User: The target is UPF0102 protein Mb2922c from Mycobacterium bovis.

Target sequence: MTTLKTMTRVQLGAMGEALAVDYLTSMGLRILNRNWRCRYGELDVIACDAATRTVVFVEVKTRTGDGYGGLAHAVTERKVRRLRRLAGLWLADQEERWAAVRIDVIGVRVGPKNSGRTPELTHLQGIG

Starting minibinder: MSLDLDGFFLNGGKITWFRRLPGGKYSYMTIEPSKDDKDKIFVRIVGAEGEIEEIYIPKSELSDKILQ

In silico complex, binder last:
């Protein structure tokens, strides 16, 4: 009964990330890595804008409804600091140098199956 | 602490709402600080057929619901 209409957190996150990647590529960015890991954490999506030589580190937040707090409340100074540190570790591993570094957050809201709502995507560009 | 919208825009932040539509089409709206008026935001809306609307509105008209 509930299993047919309930997605796992893993399934939901994978769908949200796929939607975010599709959006980023449709906006002209090239994907460099997905789900990069080190002992300190994970970076969801790493992309670049070749025209400006900007590398973009994207955190993807996926939810199924209007959730309390919204996307703005999910982004904190502590989380931005964590993402910056992880970004630095990824950059240290690369031979390529970039003119700019940007941190973004993408929220993906997936409506309930019966709502008829299409997925909605919110992109906060340049949070850190 | 949560996102500070004033600081976010002051530092050149930009927000985009994006929807993919049937038939491979999409629409989106972006907002960013106005270059000519610190109390206004620049809004660009791109419709499913490529139509573009650009307006400037006062920052005071932004809603918390924009980010929910």
């Amino acid at each position: 009964m509930t299993t047919l209409k309930t997605m796992t957190r893993v399934q939901l996150g994978a769908m949200g990330e796929a939607l975010a990647v599709d959006y980023l590529t449709s906006m002209g960015l090239r994907i460099l890595n997905r789900n990069w890991r080190c002992r300190y954490g994970e970076l969801d999506v790493i992309a670049c804008d070749a025209a400006t030589r900007t590398v973009v580190f994207v955190e993807v937040k996926t939810r199924t409804g209007d959730g309390y707090g919204g996307l703005a409340h999910a982004v904190t100074e502590r989380k931005v600091r964590r993402l910056r540190r992880l970004a630095g570790l990824w950059l240290a591993d690369q031979e390529e140098r970039w003119a700019a570094v940007r941190i973004d957050v993408i929220g993906v809201r997936v409506g309930p199956k019966n709502s008829g709502r299409t997925p909605e995507l919110t992109h906060l560009q340049g949070i850190g | 602490m949560s996102l500070d919208l004033d600081g976010f825009f002051l530092n050149g932040g930009k927000i985009t709402w994006f929807r993919r539509l049937p038939g491979g089409k999409y629409s989106y709206m972006t907002i960013e600080p106005s270059k000519d008026d610190k109390d206004k935001i620049f809004v660009r809306i791109v419709g499913a057929e490529g139509e573009i609307e650009e307006i400037y509105i006062p920052k005071s008209e932004l809603s918390d619901k924009i980010l929910q």

Advisor: All structures here are predicted, and the binding outcomes are computed from them rather than measured.

User: Comment on whether S2F in the binder favours or disfavours binding to the target.

Advisor: It strongly disfavours predicted binding. The binder's Ser2, in the N-terminal loop, rests against target His73, whereas the phenylalanine variant has no reliable placement. The ring may be too bulky for this spot. The starting design remains the template, the best design so far, on which each variant is built.

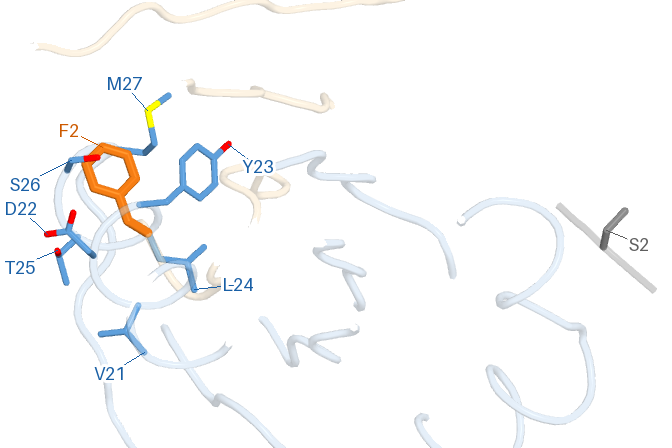
S2F laid onto the template's pose, with target Val21 to Met27 drawn; old side chains are gray, new ones orange and target residues blue. The close-ups each come from a single predicted structure, whose polar contacts are dashed; only those that persist from model to model count as bonds in the text.

User: Is binding diminished in the K14T, R20E variant?

Advisor: Yes, predicted binding is diminished. In the binder's first strand, Lys14 lies against target Gln125 and pairs with its backbone, while Arg20 forms a salt bridge with target Asp22. The variant's pose is uncertain. Glutamate could turn that attraction into repulsion, though either substitution may contribute.

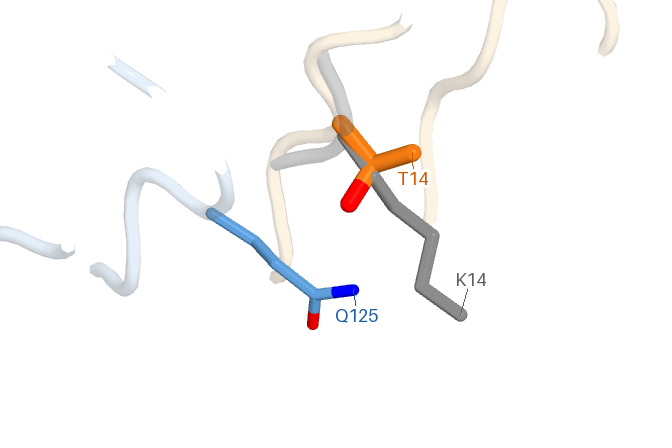
K14T beside target Gln125.

User: Classify the I15T, T16S variant as affinity-enhancing, affinity-reducing or neutral.

Advisor: Strongly affinity-reducing, as modelled. In the binder's first strand, Ile15 contacts target Leu124, and Thr16 shares a backbone hydrogen bond with target His123. No dependable complex emerges for the variant. Threonine offers less hydrophobic surface than isoleucine, and serine favours strands less than threonine, so both packing and pairing may suffer.

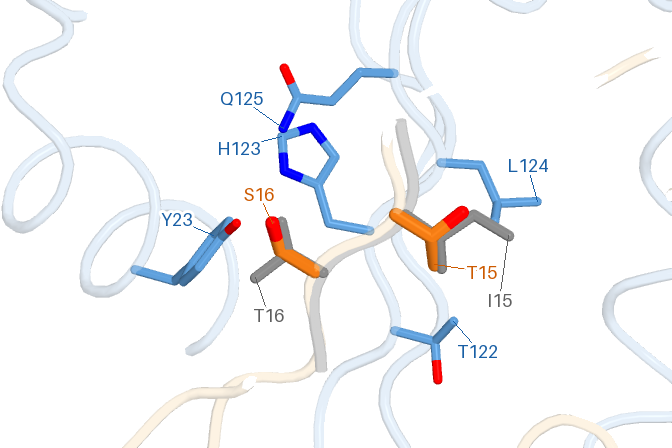
I15T and T16S with target Tyr23 and Thr122 to Gln125.

User: What consequence does K14F have for binding?

Advisor: Binding is predicted to weaken. The binder's Lys14 lies along target Gln125, but phenylalanine leaves the binding mode unresolved. Since threonine here also belongs to a poorer variant, a long, flexible, polar side chain may suit this neighbour better.

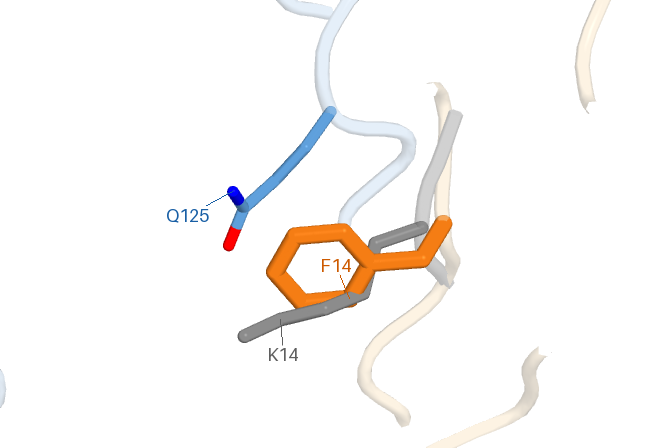
K14F next to target Gln125.

User: Quick question: does F8N with R19S make the binder bind better?

Advisor: No, it is predicted to bind far worse. Phe8, in the binder's first helix, covers target Leu124 through Ile127, while Arg19 in the first strand only grazes target Thr118 through Glu120. The variant cannot be placed with confidence. Losing the aromatic ring seems the likelier cause, although this pair does not separate the two.

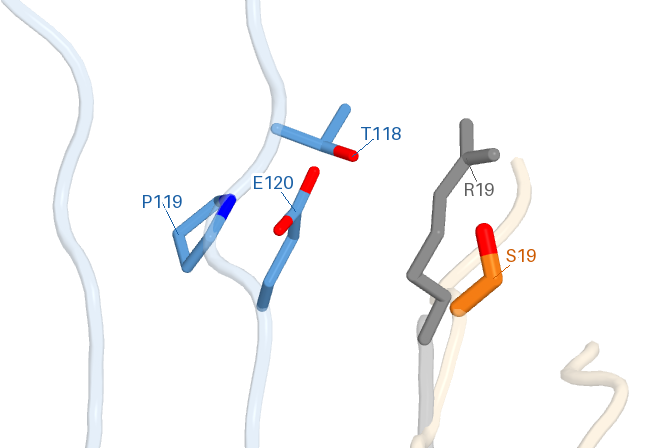
R19S overlaid on the template's pose, near target Thr118, Pro119 and Glu120.

User: Does I15W with R20N favour or disfavour binding?

Advisor: It disfavours binding in the prediction. The template has Ile15 against target Leu124 and Arg20 paired with target Asp22; the variant's contacts are uncertain. Tryptophan might crowd the paired strands, and neutral asparagine cannot supply a salt bridge.

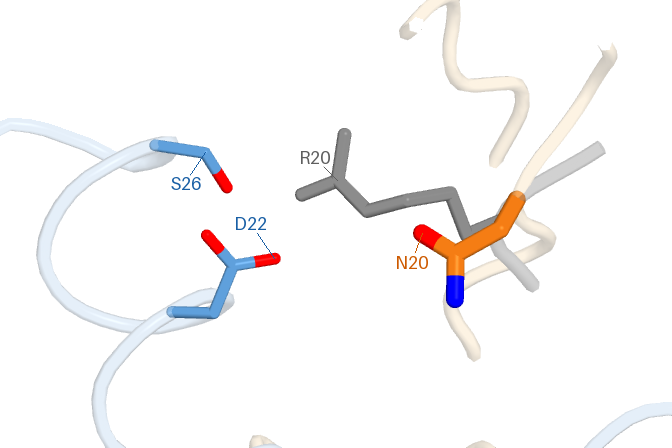
R20N on the template's pose, with target Asp22 and Ser26.

User: Is binding diminished in the F18P variant?

Advisor: No, predicted binding is greatly enhanced, and this becomes the template. In the binder's first strand, Phe18 contacts target Tyr23 and Leu121 and forms a backbone hydrogen bond with the latter. Proline keeps both packing contacts but, having no amide hydrogen, gives up the bond.

Elsewhere, binder Tyr26 gains a hydrogen bond to target Asp22 and contact with target Tyr23, and binder Leu3 settles against target Val75. Proline usually disrupts strands, but here its compact ring may let the surrounding surfaces fit more closely.

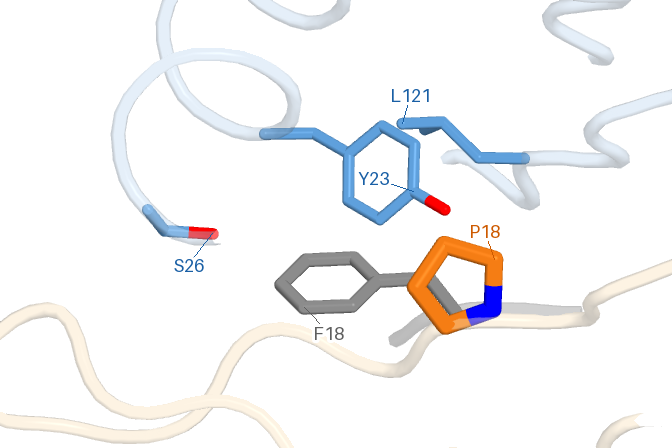
F18P among target Tyr23, Ser26 and Leu121.

User: Classify the effect of S2W with L67W on affinity.

Advisor: Sharply affinity-reducing, by prediction. In the binder's terminal loops, Ser2 touches target His73, while Leu67 rests on target Ala72 and bonds to the backbone of target Leu71 and Ala72. Both tryptophans merely brush the target, and binder Leu3 loses its backbone bond to target Val75. Large rings probably keep these loops from lying close.

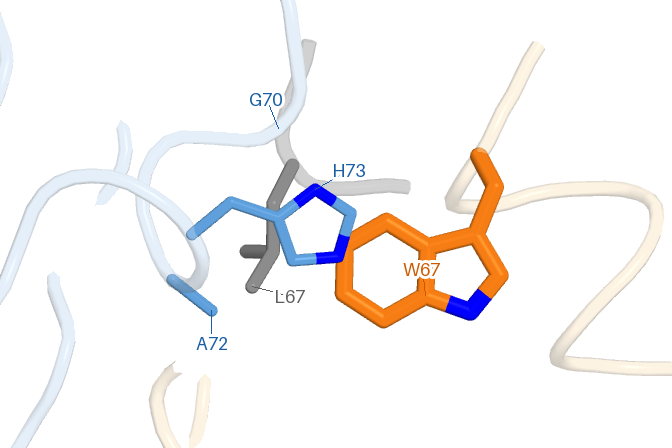
L67W near target Gly70, Ala72 and His73, with the template laid onto the new pose.

User: What do L3S and F8A together do to binding?

Advisor: Computed binding becomes much weaker. The binder's loop residue Leu3 holds target Ala72 and Val75 through packing and backbone bonds, and its Phe8 meets target Leu124, Gln125 and Ile127. The variant finds no convincing pose, plausibly because two hydrophobic anchors disappear at once.

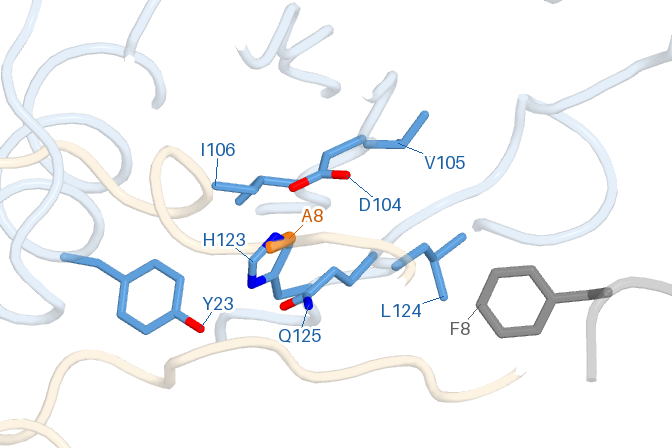
F8A superposed on the template's pose, with target residues including His123, Leu124 and Gln125.

User: Does L67Y with Q68K make it bind better?

Advisor: No, predicted binding falls steeply. In the binder's tail, Tyr67 still contacts target Ala72 but lacks leucine's backbone bonds to target Leu71 and Ala72. Binder Gln68 bonds through its backbone to target Arg63, whereas Lys68 pairs with target Gly69 and Gly70. The tail appears to adopt a less useful arrangement.

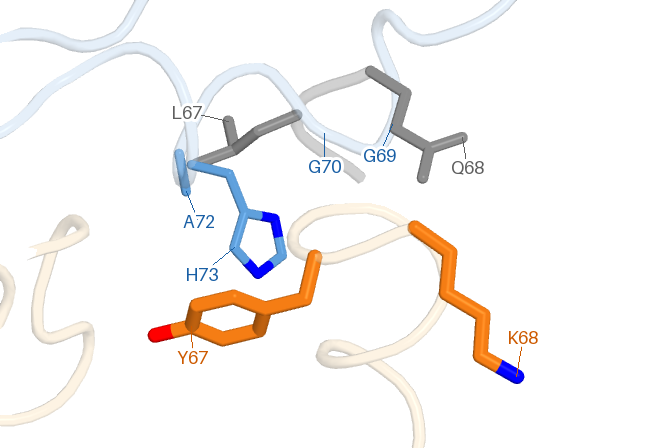
L67Y and Q68K by target Gly69, Gly70, Ala72 and His73, with the template fitted onto the new pose.

User: Comment on whether T16I with Y26W favours or disfavours binding.

Advisor: It is predicted to do neither, so the template stays. Binder Ile16 retains the backbone bond to target His123 and adds packing there and on target Gln125. In the binder's second strand, Trp26 loses tyrosine's hydrogen bond to target Asp22 but spreads over target Asp22, Tyr23, Ser26 and Leu121. The extra packing may offset the lost bond.

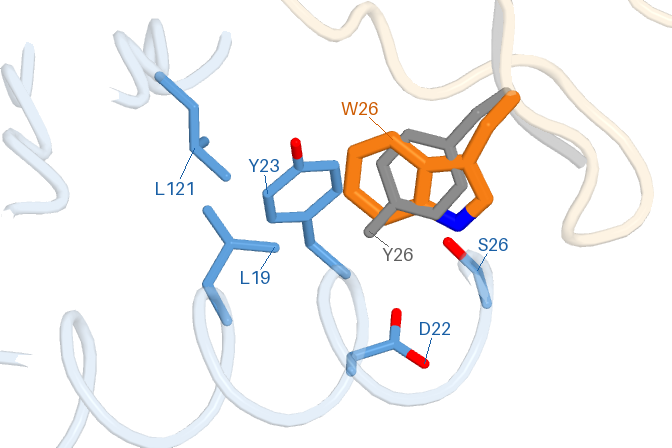
Y26W with target Leu19, Asp22, Tyr23, Ser26 and Leu121.

User: Is binding diminished in the M1Q, G7E variant?

Advisor: No, it is enhanced in the prediction, and both substitutions join the template. Like methionine, the binder's Gln1 only skims target Val75, Thr76 and Glu77. In the binder's first helix, Gly7 has no lasting target contact, and Glu7 sits near target Glu77, normally an unfavourable pairing. These contacts do not explain the gain.

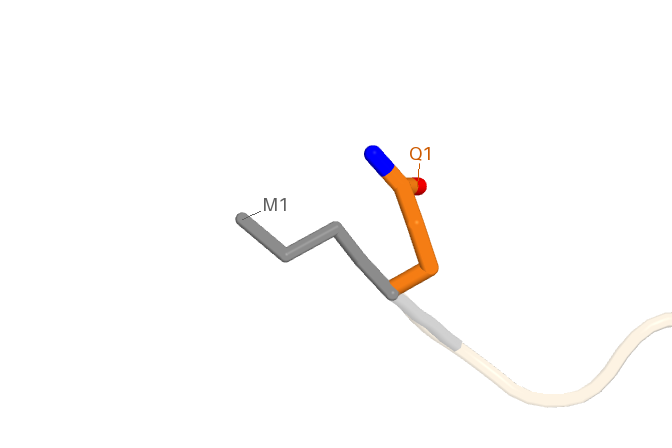
M1Q, with no target residue near enough to draw.

User: Is F8Y with L67D affinity-enhancing, affinity-reducing or neutral?

Advisor: Strongly affinity-reducing, as computed. Binder Tyr8 hydrogen-bonds to the backbone of target Gln125, but of phenylalanine's broad packing only the contact with target Ile127 survives. Binder Asp67 lets go of target Leu71 and Ala72, and binder Leu3 stops packing against target Val75. Added polarity seems ill suited to these largely nonpolar patches.

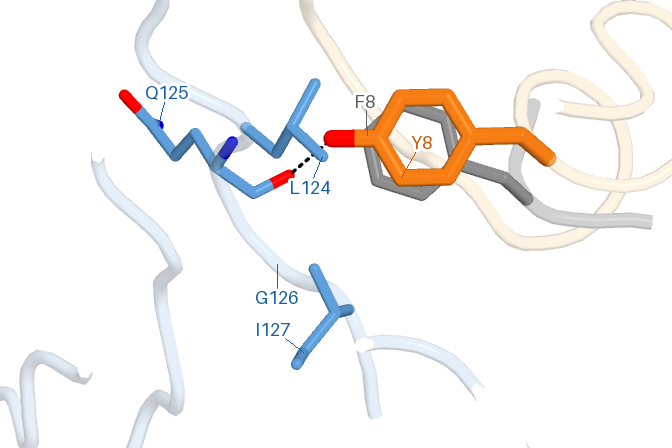
F8Y beside target Leu124 to Ile127.

User: What consequence does W17V with R20P have for binding?

Advisor: Binding is expected to weaken. In the binder's first strand, Trp17 leans on target Thr122, which valine hardly reaches, and Pro20 forfeits the salt bridge to target Asp22. Binder Tyr26 also loses its hold on target Asp22 and Tyr23, and binder Lys14 its packing on target Gln125, suggesting a wider loosening.

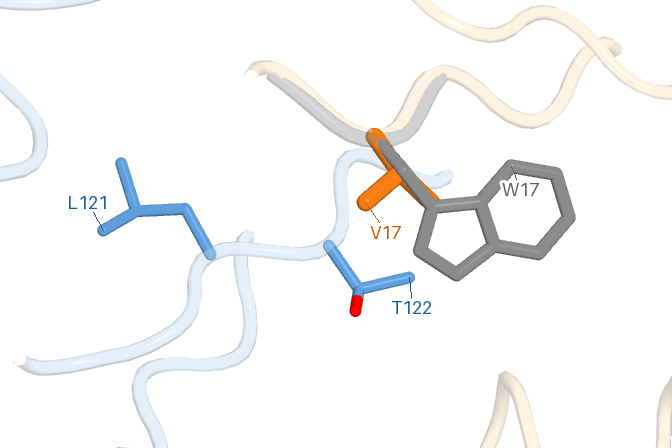
W17V with target Leu121 and Thr122.

User: Quick question: does F8D improve binding?

Advisor: No, modelled binding is far worse. Binder Phe8 spans target Leu124 through Ile127, and with aspartate there is no trustworthy pose. This single substitution shows that the position matters by itself, probably because a small charged group cannot replace a ring between hydrophobic residues.

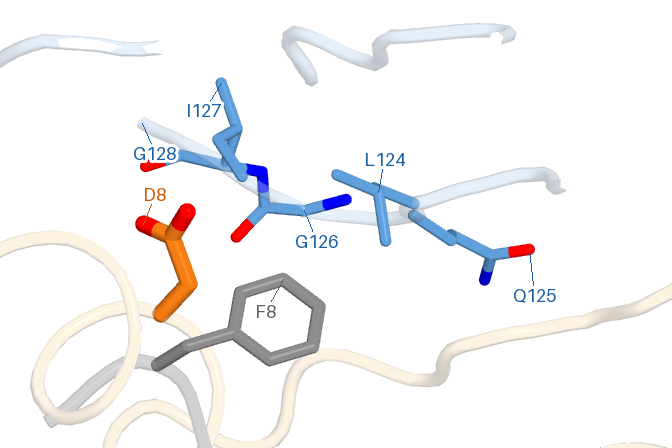
F8D placed on the template's pose, beside target Leu124 to Gly128.

User: Does F8V favour or disfavour binding?

Advisor: It heavily disfavours predicted binding. Binder Val8 scarcely reaches target Leu124 and Ile127, which phenylalanine covers. Binder Leu3 also loses its backbone bonds to target Ala72 and Val75 and its packing on the latter. Hydrophobicity alone seems insufficient: every variant at position 8 is consistent with a need for a large, nonpolar ring.

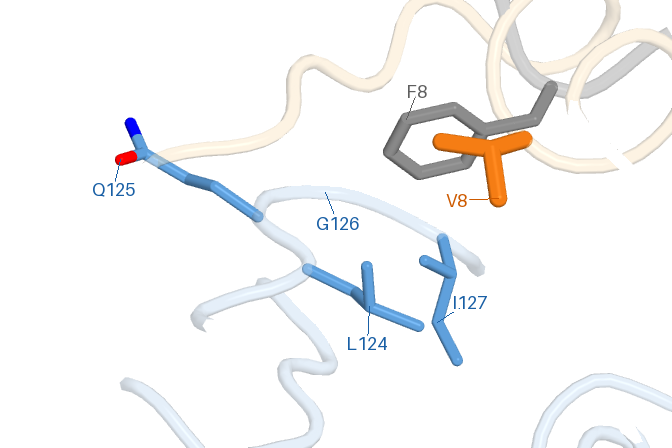
F8V alongside target Leu124 to Ile127.

User: Is binding diminished in the Y28V variant?

Advisor: Yes, greatly, according to the prediction. Tyr28, in the binder's second strand, lies against target Met27. Valine makes no consistent contact, and the binder takes a different pose. The ring's reach may help set the binder's orientation against the target helix.

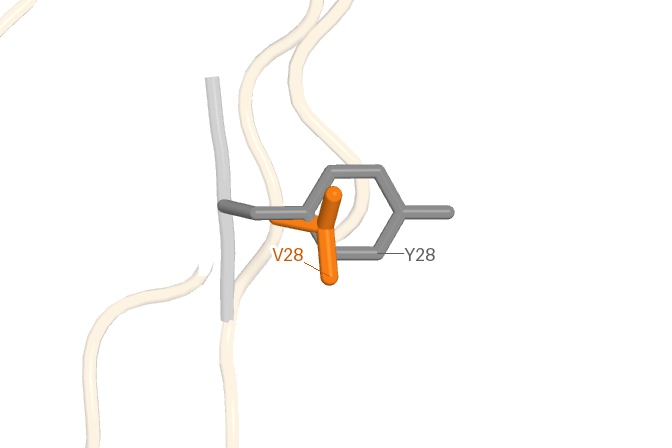
Y28V with the template laid onto the new pose and no target residue close enough to show.

User: Classify the effect of R20I with L67P on affinity.

Advisor: It is predicted to be strongly affinity-reducing. Binder Ile20 exchanges the salt bridge to target Asp22 for glancing contacts with target Leu19, Pro119 and Leu121. Binder Pro67 leaves target Leu71 and Ala72 for target Tyr68. The pose shifts, and binder Leu3 loses its packing on target Ala72 and Val75. Either substitution could be responsible.

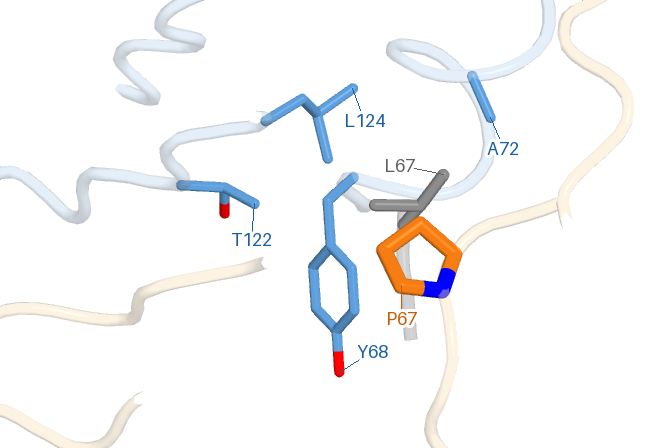
L67P with target Tyr68, Ala72, Thr122 and Leu124.

User: What consequence does P33Q with G47N have for binding?

Advisor: Predicted binding becomes stronger, and both substitutions are carried forward. Positions 33 and 47, in the binder's second and third strands, make no persistent target contact before or after. Binder Glu7 no longer sits close to the like-charged target Glu77. Replacing proline and glycine might also steady the sheet, but no direct contact accounts for the gain.

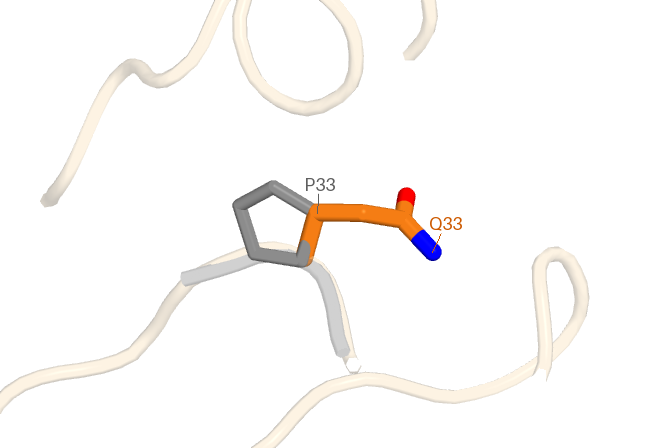
P33Q, with no target residue within drawing range.

User: Which design is best overall, and what does this target want from a binder?

Advisor: The best carries M1Q, G7E, F18P, P33Q and G47N. It has a confidently modelled interface and is predicted to bind far better than the start.

Its sequence: QSLDLDEFFLNGGKITWPRRLPGGKYSYMTIEQSKDDKDKIFVRIVNAEGEIEEIYIPKSELSDKILQ

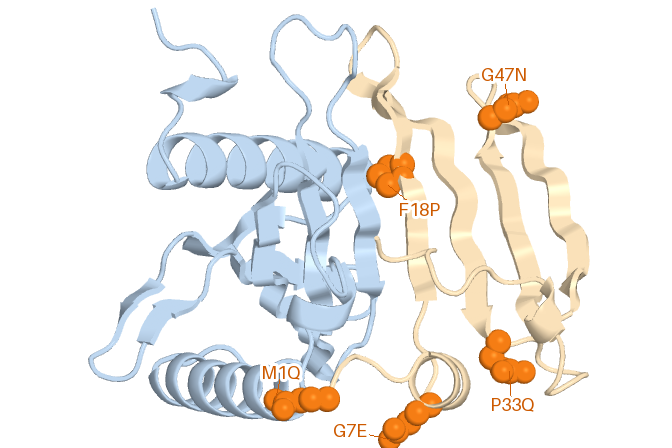
The whole final complex, with the target pale blue, the binder pale orange and side chains that differ from the start as orange spheres.

The predictions favour a binder strand that pairs with the backbone of target His123 and Gln125, carrying flexible Lys14 and hydrophobic Ile15 and Trp17. Compact Pro18, against target Tyr23 and Leu121, gives the one large gain traceable to a single substitution.

Single substitutions also support two binder rings: Phe8 over target Leu124 and Ile127, and Tyr28 on target Met27. Evidence from paired substitutions is less direct, but it favours positive Arg20 opposite target Asp22, and binder Leu3 and Leu67 holding the target stretch from Leu71 to Val75. Binder position 26 accepts tyrosine or, alongside Ile16, tryptophan.

The predictions argue against bulky rings at binder positions 2, 14 and 67, smaller or more polar residues at 8, a short side chain at 28, aspartate or proline at 67, and losing the positive charge at 20.